Designing a helical minibinder for an archaeal zinc finger protein

This site poses a problem of mixed chemistry: leucine, isoleucine and valine side chains lie close to aspartates and glutamates, so a binder must accommodate both oily surface and negative charge. The target is a C2H2-type zinc finger protein from Nitrososphaerota, possibly one domain of it.

Target sequence: MLTIDCKDVSSVQNELLVYVADKVEAIPTLKRHQFTLSTLDDDDILDVELVISAIKEYFDSINQGSNFAVISNNEFINITSVNGKVLQNESKPQEGNMFSCTHCGFITQYQVELNVHMRIHYL

Starting binder: SPDDLFNPFMEIMKIIVRAGRLDEARRRFREFLRRHPSPSAGLYTRIFDRMIKIYKKKAAARAAANN

Predicted structure:
Amino acid sequence: MLTIDCKDVSSVQNELLVYVADKVEAIPTLKRHQFTLSTLDDDDILDVELVISAIKEYFDSINQGSNFAVISNNEFINITSVNGKVLQNESKPQEGNMFSCTHCGFITQYQVELNVHMRIHYL
Amino acid sequence: SPDDLFNPFMEIMKIIVRAGRLDEARRRFREFLRRHPSPSAGLYTRIFDRMIKIYKKKAAARAAANN
Repeated sequence: MLTIDCKDVSSVQNELLVYVADKVEAIPTLKRHQFTLSTLDDDDILDVELVISAIKEYFDSINQGSNFAVISNNEFINITSVNGKVLQNESKPQEGNMFSCTHCGFITQYQVELNVHMRIHYL
Repeated sequence: SPDDLFNPFMEIMKIIVRAGRLDEARRRFREFLRRHPSPSAGLYTRIFDRMIKIYKKKAAARAAANN
């Protein structure tokens, strides 16, 4: 089991979680300011180098690669600001995050977009 | 927090999915979402669907190795 600390990047934690879990084919768990990655079978080995690479790729994709270092120590990865920049929520705890289609896995942050999408499943 | 319920629930789902009982896993997952409404339901669904995809990929690979 591998733990990723997202304290400095909490506003993108869930998006990062999805990106990394898909890339390394792992099963994430959710905690405040962190997430874990595990495997379906206990015999499988989680590739820590692939996880680190996926994290760096994600931050590069949002033009933040130079602002955060990815530091690993055995079963723990820390995403740390190197210049004081942080990606944190602006105290909006009531915010709905994602709406998901239960038929195909389409995801959006807008209810109206999901409603329009759902019509394709009844054509 | 709904996340505090989701994590142990997913450990149970791993056991059921590893046993290949996918219809039971889907039924339990739908019931979990019904009992615990959450703005994170989309995220939970994404994670569960990932688990199912991992199982199916491993099952297909196992079948190919045995043939």

The 67-residue binder meets the target with its first and third helices. All structures here are models, and every verdict on binding is computed from them, not measured. Each step alters the parent, meaning the best design so far, and is compared with it. Residues belong to the binder unless identified as the target's.

1. What does serine in place of Pro39, in a loop, do? Predicted binding is about the same, and the parent stays. Proline only grazes target Met98 and serine only grazes target Tyr110, so this position seems to contribute little.

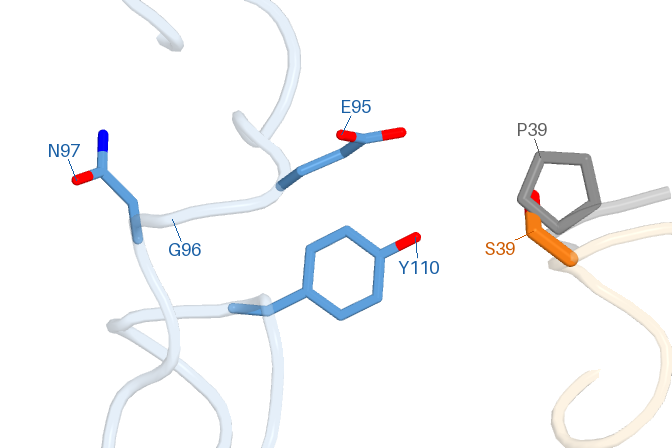
Serine in place of Pro39 near target Glu95, Gly96, Asn97 and Tyr110, with the old side chain gray, the new one orange and target residues blue. Only one of the repeated predictions is pictured each time, with dashes for its possible hydrogen bonds; the text counts only contacts that most of the models share.

2. How does glutamate in place of Leu43, in helix 3, fare? It is predicted to bind far worse and is dropped. Leucine rests against target Asn14 and Leu30, whereas the variant has no reliably modelled pose. A charge is probably costly on this largely nonpolar surface.

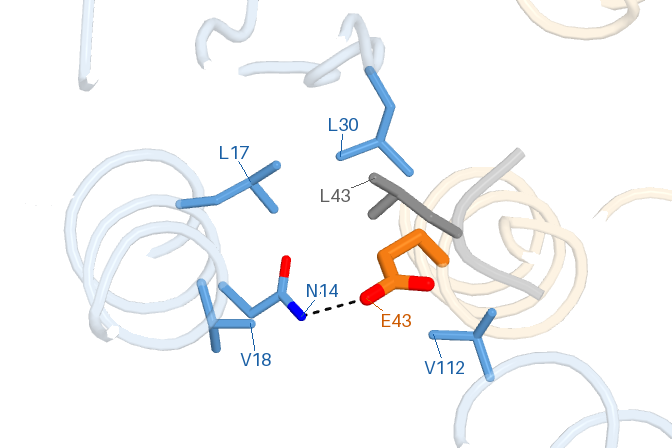
Glutamate in place of Leu43, with target Asn14, Leu17, Val18 and Leu30.

3. What follows from asparagine in place of Arg18, in helix 1? The modelled interaction gets weaker, so arginine stays. Arginine hydrogen-bonds to the backbone of target Leu40 and lies against that residue and target Asp41. The shorter asparagine keeps only the Leu40 packing. The binder also shifts, and Phe6 and Ile47 lose hydrophobic contacts.

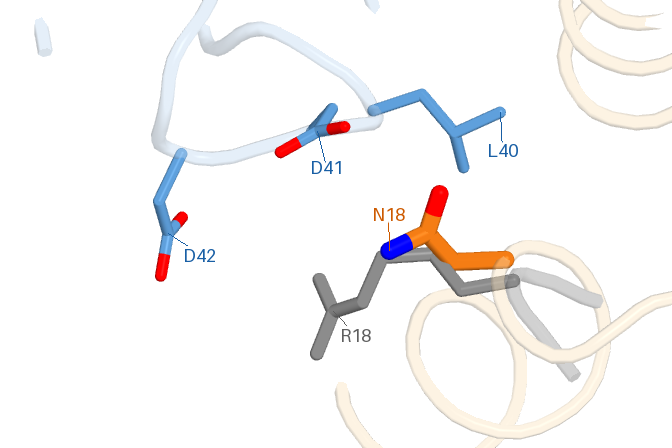
Asparagine in place of Arg18, with target Leu40, Asp41 and Asp42.

4. What about valine in place of Ile16, in helix 1, together with arginine in place of Ala41, in helix 3? The pair is predicted to bind better, and both substitutions enter the parent. Neither position touches the target consistently, before or after, so the contacts neither explain the gain nor show which substitution matters.

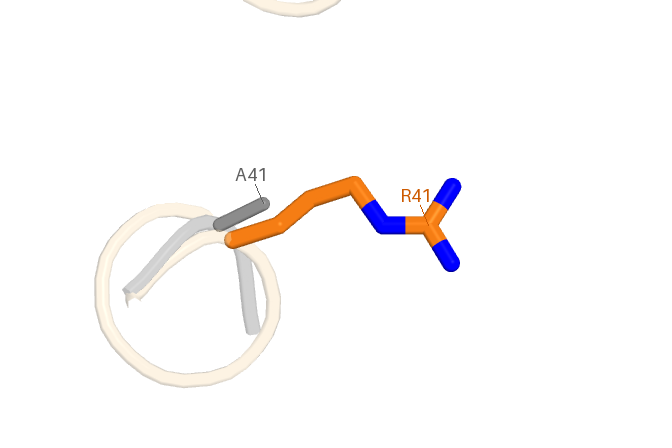
Arginine in place of Ala41, with no target residue close enough to draw.

5. What happens with valine in place of Asn7 and threonine in place of Ile47? The modelled interaction gets far weaker, and both are discarded. In helix 1, Asn7 hydrogen-bonds to the backbone of target Leu30, which valine's side chain cannot do. In helix 3, Ile47 covers target Leu17, Pro28 and Leu30, while the smaller, more polar threonine reaches only Pro28. Asp3 and Phe6 also leave target Leu30, and new contacts elsewhere do not compensate. Either substitution could be responsible.

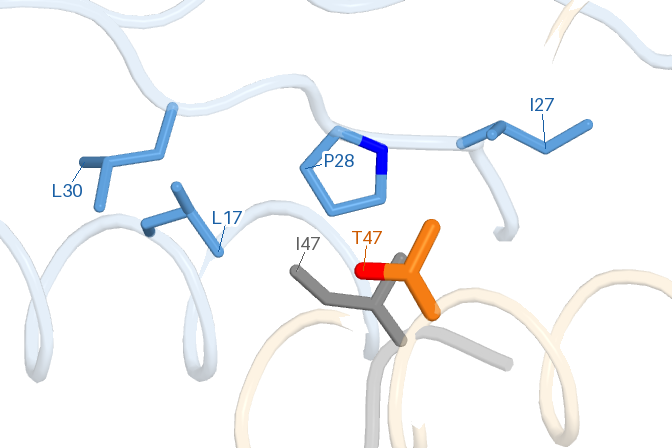
Threonine in place of Ile47, with target Leu17, Ile27, Pro28 and Leu30.

6. How does serine in place of Tyr44, in helix 3, compare? This variant is predicted to bind worse and is set aside. Tyrosine packs against target Leu30, which serine scarcely reaches. The lost cover seems to outweigh a new contact between Arg50 and target Ala21.

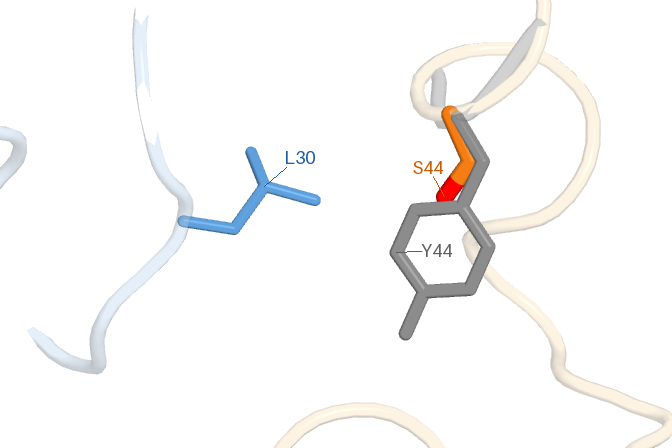
Serine in place of Tyr44 beside target Leu30, with the old binder laid onto the new pose.

7. And proline in place of Tyr44? The modelled interaction again gets weaker, so tyrosine remains. Proline makes no lasting target contact and may also disturb the helix. The loss it shares with serine suggests that this position needs enough bulk to reach target Leu30.

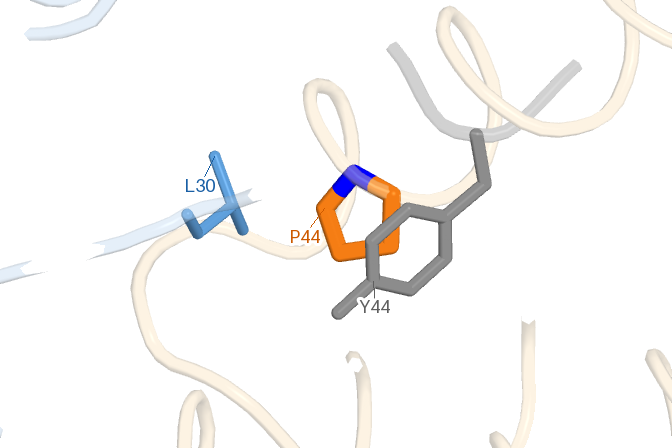
Proline in place of Tyr44, with target Leu30.

8. What does aspartate in place of Arg46, in helix 3, do? Predicted binding is worse, and the parent is unchanged. Arginine lies on target Val18 and forms a salt bridge with target Asp22. Aspartate loses the bridge, hardly touches Val18 and brings negative charge toward an acidic surface. Phe6 also loses target Leu30.

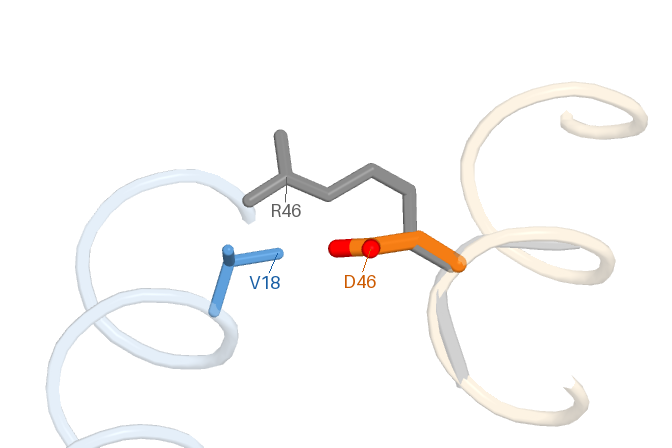
Aspartate in place of Arg46 near target Val18, with the old binder laid onto the new pose.

9. What comes of isoleucine in place of Met51 with methionine in place of Lys57, both in helix 3? The design is predicted to bind far worse, and neither is kept. Met51 spans target Ile27 and Leu40, but the branched isoleucine meets only Ile27. Methionine at 57 still touches target Glu25 but cannot form lysine's salt bridge. Other contacts rearrange, with Val17 leaving target Leu40. This step cannot divide the loss between the two substitutions.

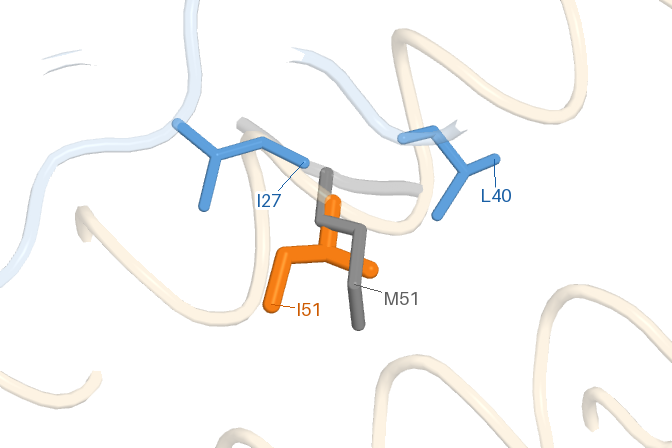
Isoleucine in place of Met51, with target Ile27 and Leu40.

10. What is the effect of histidine in place of Arg18? The modelled interaction gets weaker, and histidine is not adopted. It keeps both the packing and the backbone hydrogen bond at target Leu40 but misses target Asp41, while Val17 and Met51 lose their Leu40 contacts. The hydrogen bond alone is apparently not enough.

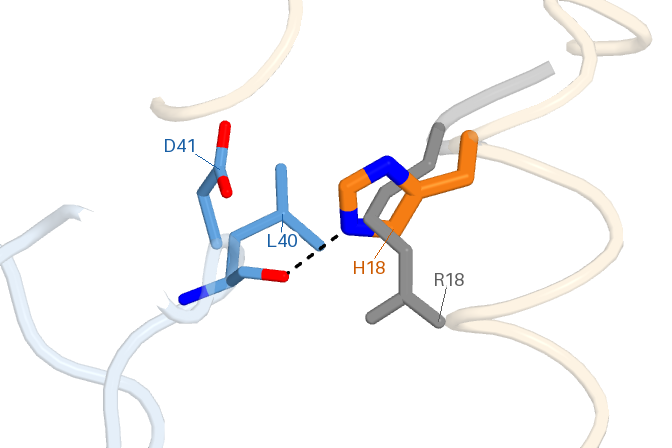
Histidine in place of Arg18, with target Leu40 and Asp41.

11. And serine in place of Arg18? It too is predicted to bind worse, leaving arginine in the parent. Serine just brushes target Leu40, without the hydrogen bond or the contact with target Asp41. Like asparagine and histidine, it may be too short to cover this loop.

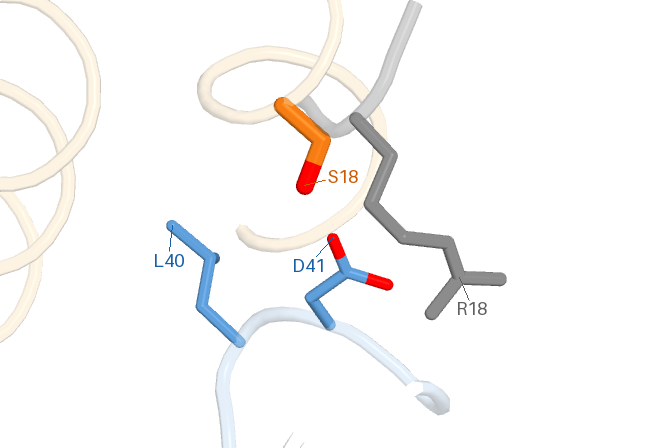
Serine in place of Arg18, with target Leu40 and Asp41.

12. How does glutamine in place of Arg46 fare? The modelled interaction is essentially unchanged, and the parent stands. Glutamine gives up the salt bridge to target Asp22 but still packs against target Val18. The bridge therefore looks dispensable, and aspartate's penalty in step 8 more likely comes from its negative charge or shorter reach.

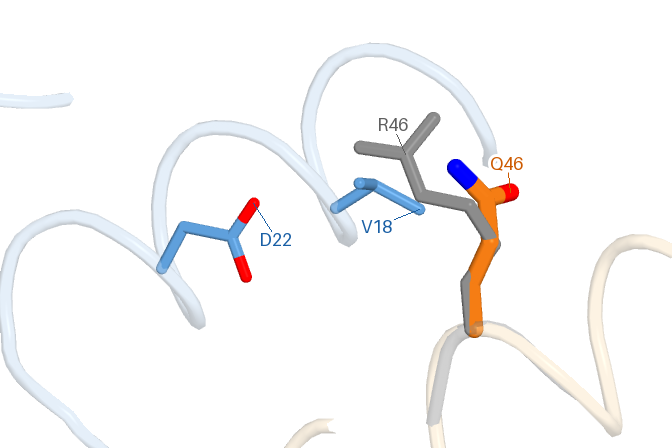
Glutamine in place of Arg46, with target Val18 and Asp22.

13. What happens with glutamine in place of Met51? Predicted binding is far worse, so methionine stays. Glutamine touches target Ile27 but not target Leu40, and Lys14 loses both its packing on Ile27 and its hydrogen bond to target Ser38. Glutamine has roughly methionine's length and isoleucine its oiliness, yet neither reaches Leu40, which suggests that both properties matter.

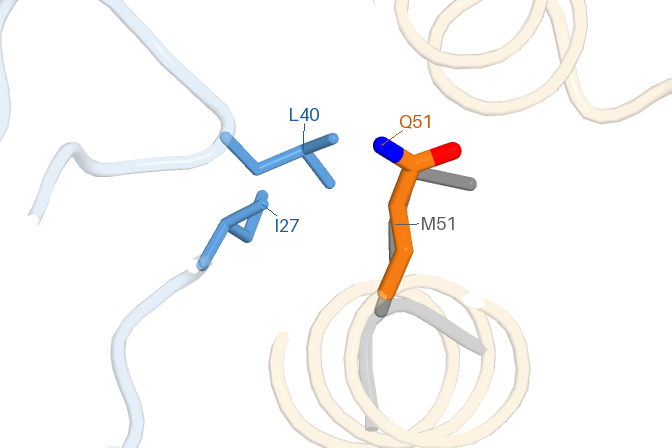
Glutamine in place of Met51, with target Ile27 and Leu40.

14. What does alanine in place of Pro8, in helix 1, do? The modelled interaction gets stronger, and this design becomes the parent. Contacts offer no explanation, since neither residue steadily touches the target. Alanine restores a backbone hydrogen-bond donor and may steady the helix beside Asn7.

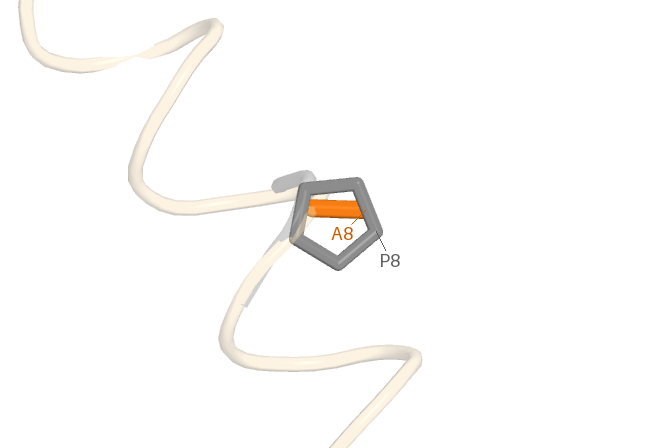
Alanine in place of Pro8, with the old binder laid onto the new pose and no target residue close enough to draw.

15. What follows from isoleucine in place of Arg50, in helix 3? It is predicted to bind better and is carried forward. Arginine forms a salt bridge with target Asp22, whereas isoleucine packs across target Val18, Ala21 and Asp22. Lys53 now pairs with Asp22, and Arg46 with target Glu15. The gain plausibly comes from covering more nonpolar surface while neighbors satisfy the charges.

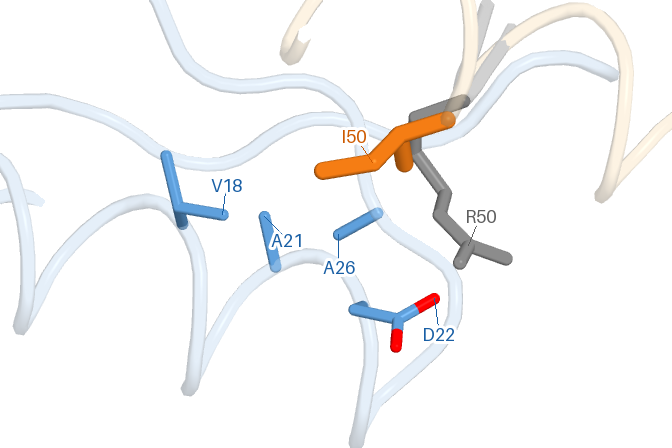
Isoleucine in place of Arg50, with target Val18, Ala21, Asp22 and Ala26.

16. What about tyrosine in place of Arg18 with phenylalanine in place of Leu43? Predicted binding holds about level, and neither is retained. Tyrosine lies against target Leu40 and Asp41 but lacks arginine's backbone hydrogen bond. Phenylalanine adds target Leu17 and Val18 to leucine's contacts, while Lys14 and Met51 lose target Leu40. Gains and losses may cancel, though neither substitution is tested alone.

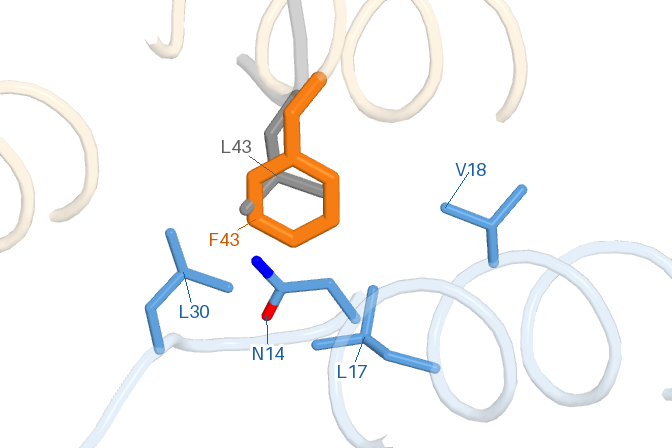
Phenylalanine in place of Leu43, with target Asn14, Leu17, Val18 and Leu30.

17. What comes of arginine in place of Ile15, in helix 1, with alanine in place of Arg41? The modelled interaction hardly moves, so the parent is kept. Neither position has a persistent target contact in either design. Arg41 may be unnecessary for the gain in step 4, although the new Arg15 could mask its loss.

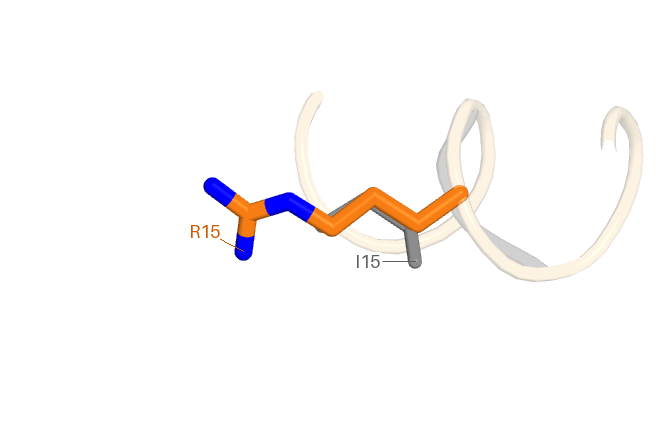
Arginine in place of Ile15, with the old binder laid onto the new pose and no target residue close enough to draw.

18. How does glutamine in place of Lys58, in helix 3, compare? It is predicted to bind about as well, and lysine stays. Salt bridges to target Asp41 and Asp44 give way to a hydrogen bond with Asp44, and Met51 loses target Leu40. A neutral polar partner seems adequate here, and losing that Met51 contact is not always costly.

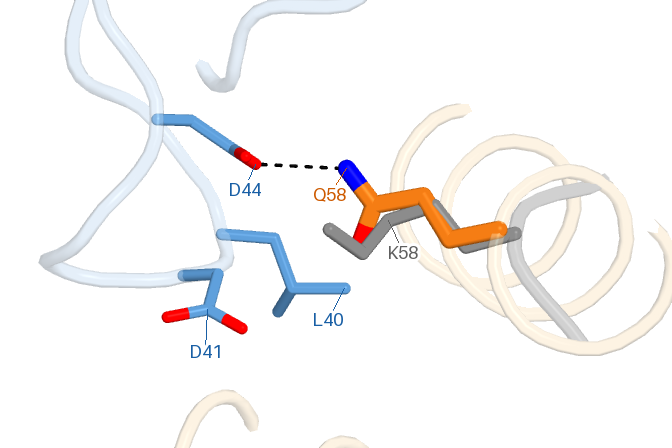
Glutamine in place of Lys58, with target Leu40, Asp41 and Asp44.

The best design overall comes from step 15 and carries Ala8, Val16, Arg41 and Ile50. It has a confidently modelled interface and is predicted to bind far better than the starting binder.

Final binder: SPDDLFNAFMEIMKIVVRAGRLDEARRRFREFLRRHPSPSRGLYTRIFDIMIKIYKKKAAARAAANN

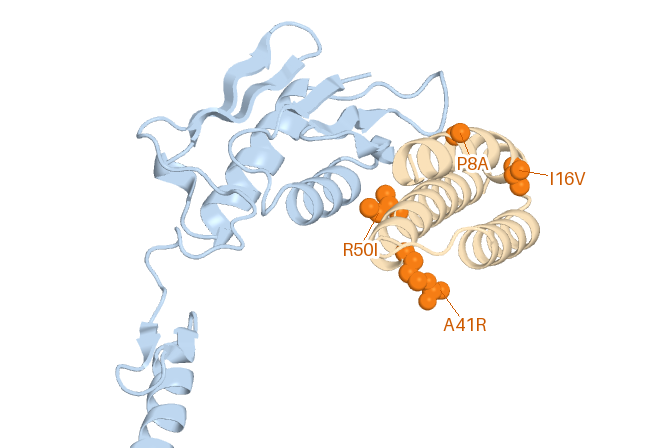
The final complex, with the target pale blue, the binder pale orange and side chains that differ from the start as orange spheres.

What does this target want from a binder? The predictions favor nonpolar cover from helix 3: a hydrophobic residue at 43 and a bulky one at 44 against target Leu30, methionine at 51 across target Ile27 and Leu40, and isoleucine at 50 over target Val18 and Ala21. In helix 1 they favor a long side chain at 18, such as arginine, against target Leu40, and alanine over proline at 8. Asn7 and Ile47 are worth keeping, though they are tested only together.

Around this core, basic residues meet the target's acids, but glutamine serves about as well at 46 or 58. The predictions argue against negative charge at 43 or 46, shorter side chains at 18 or 44, and a polar replacement for Met51.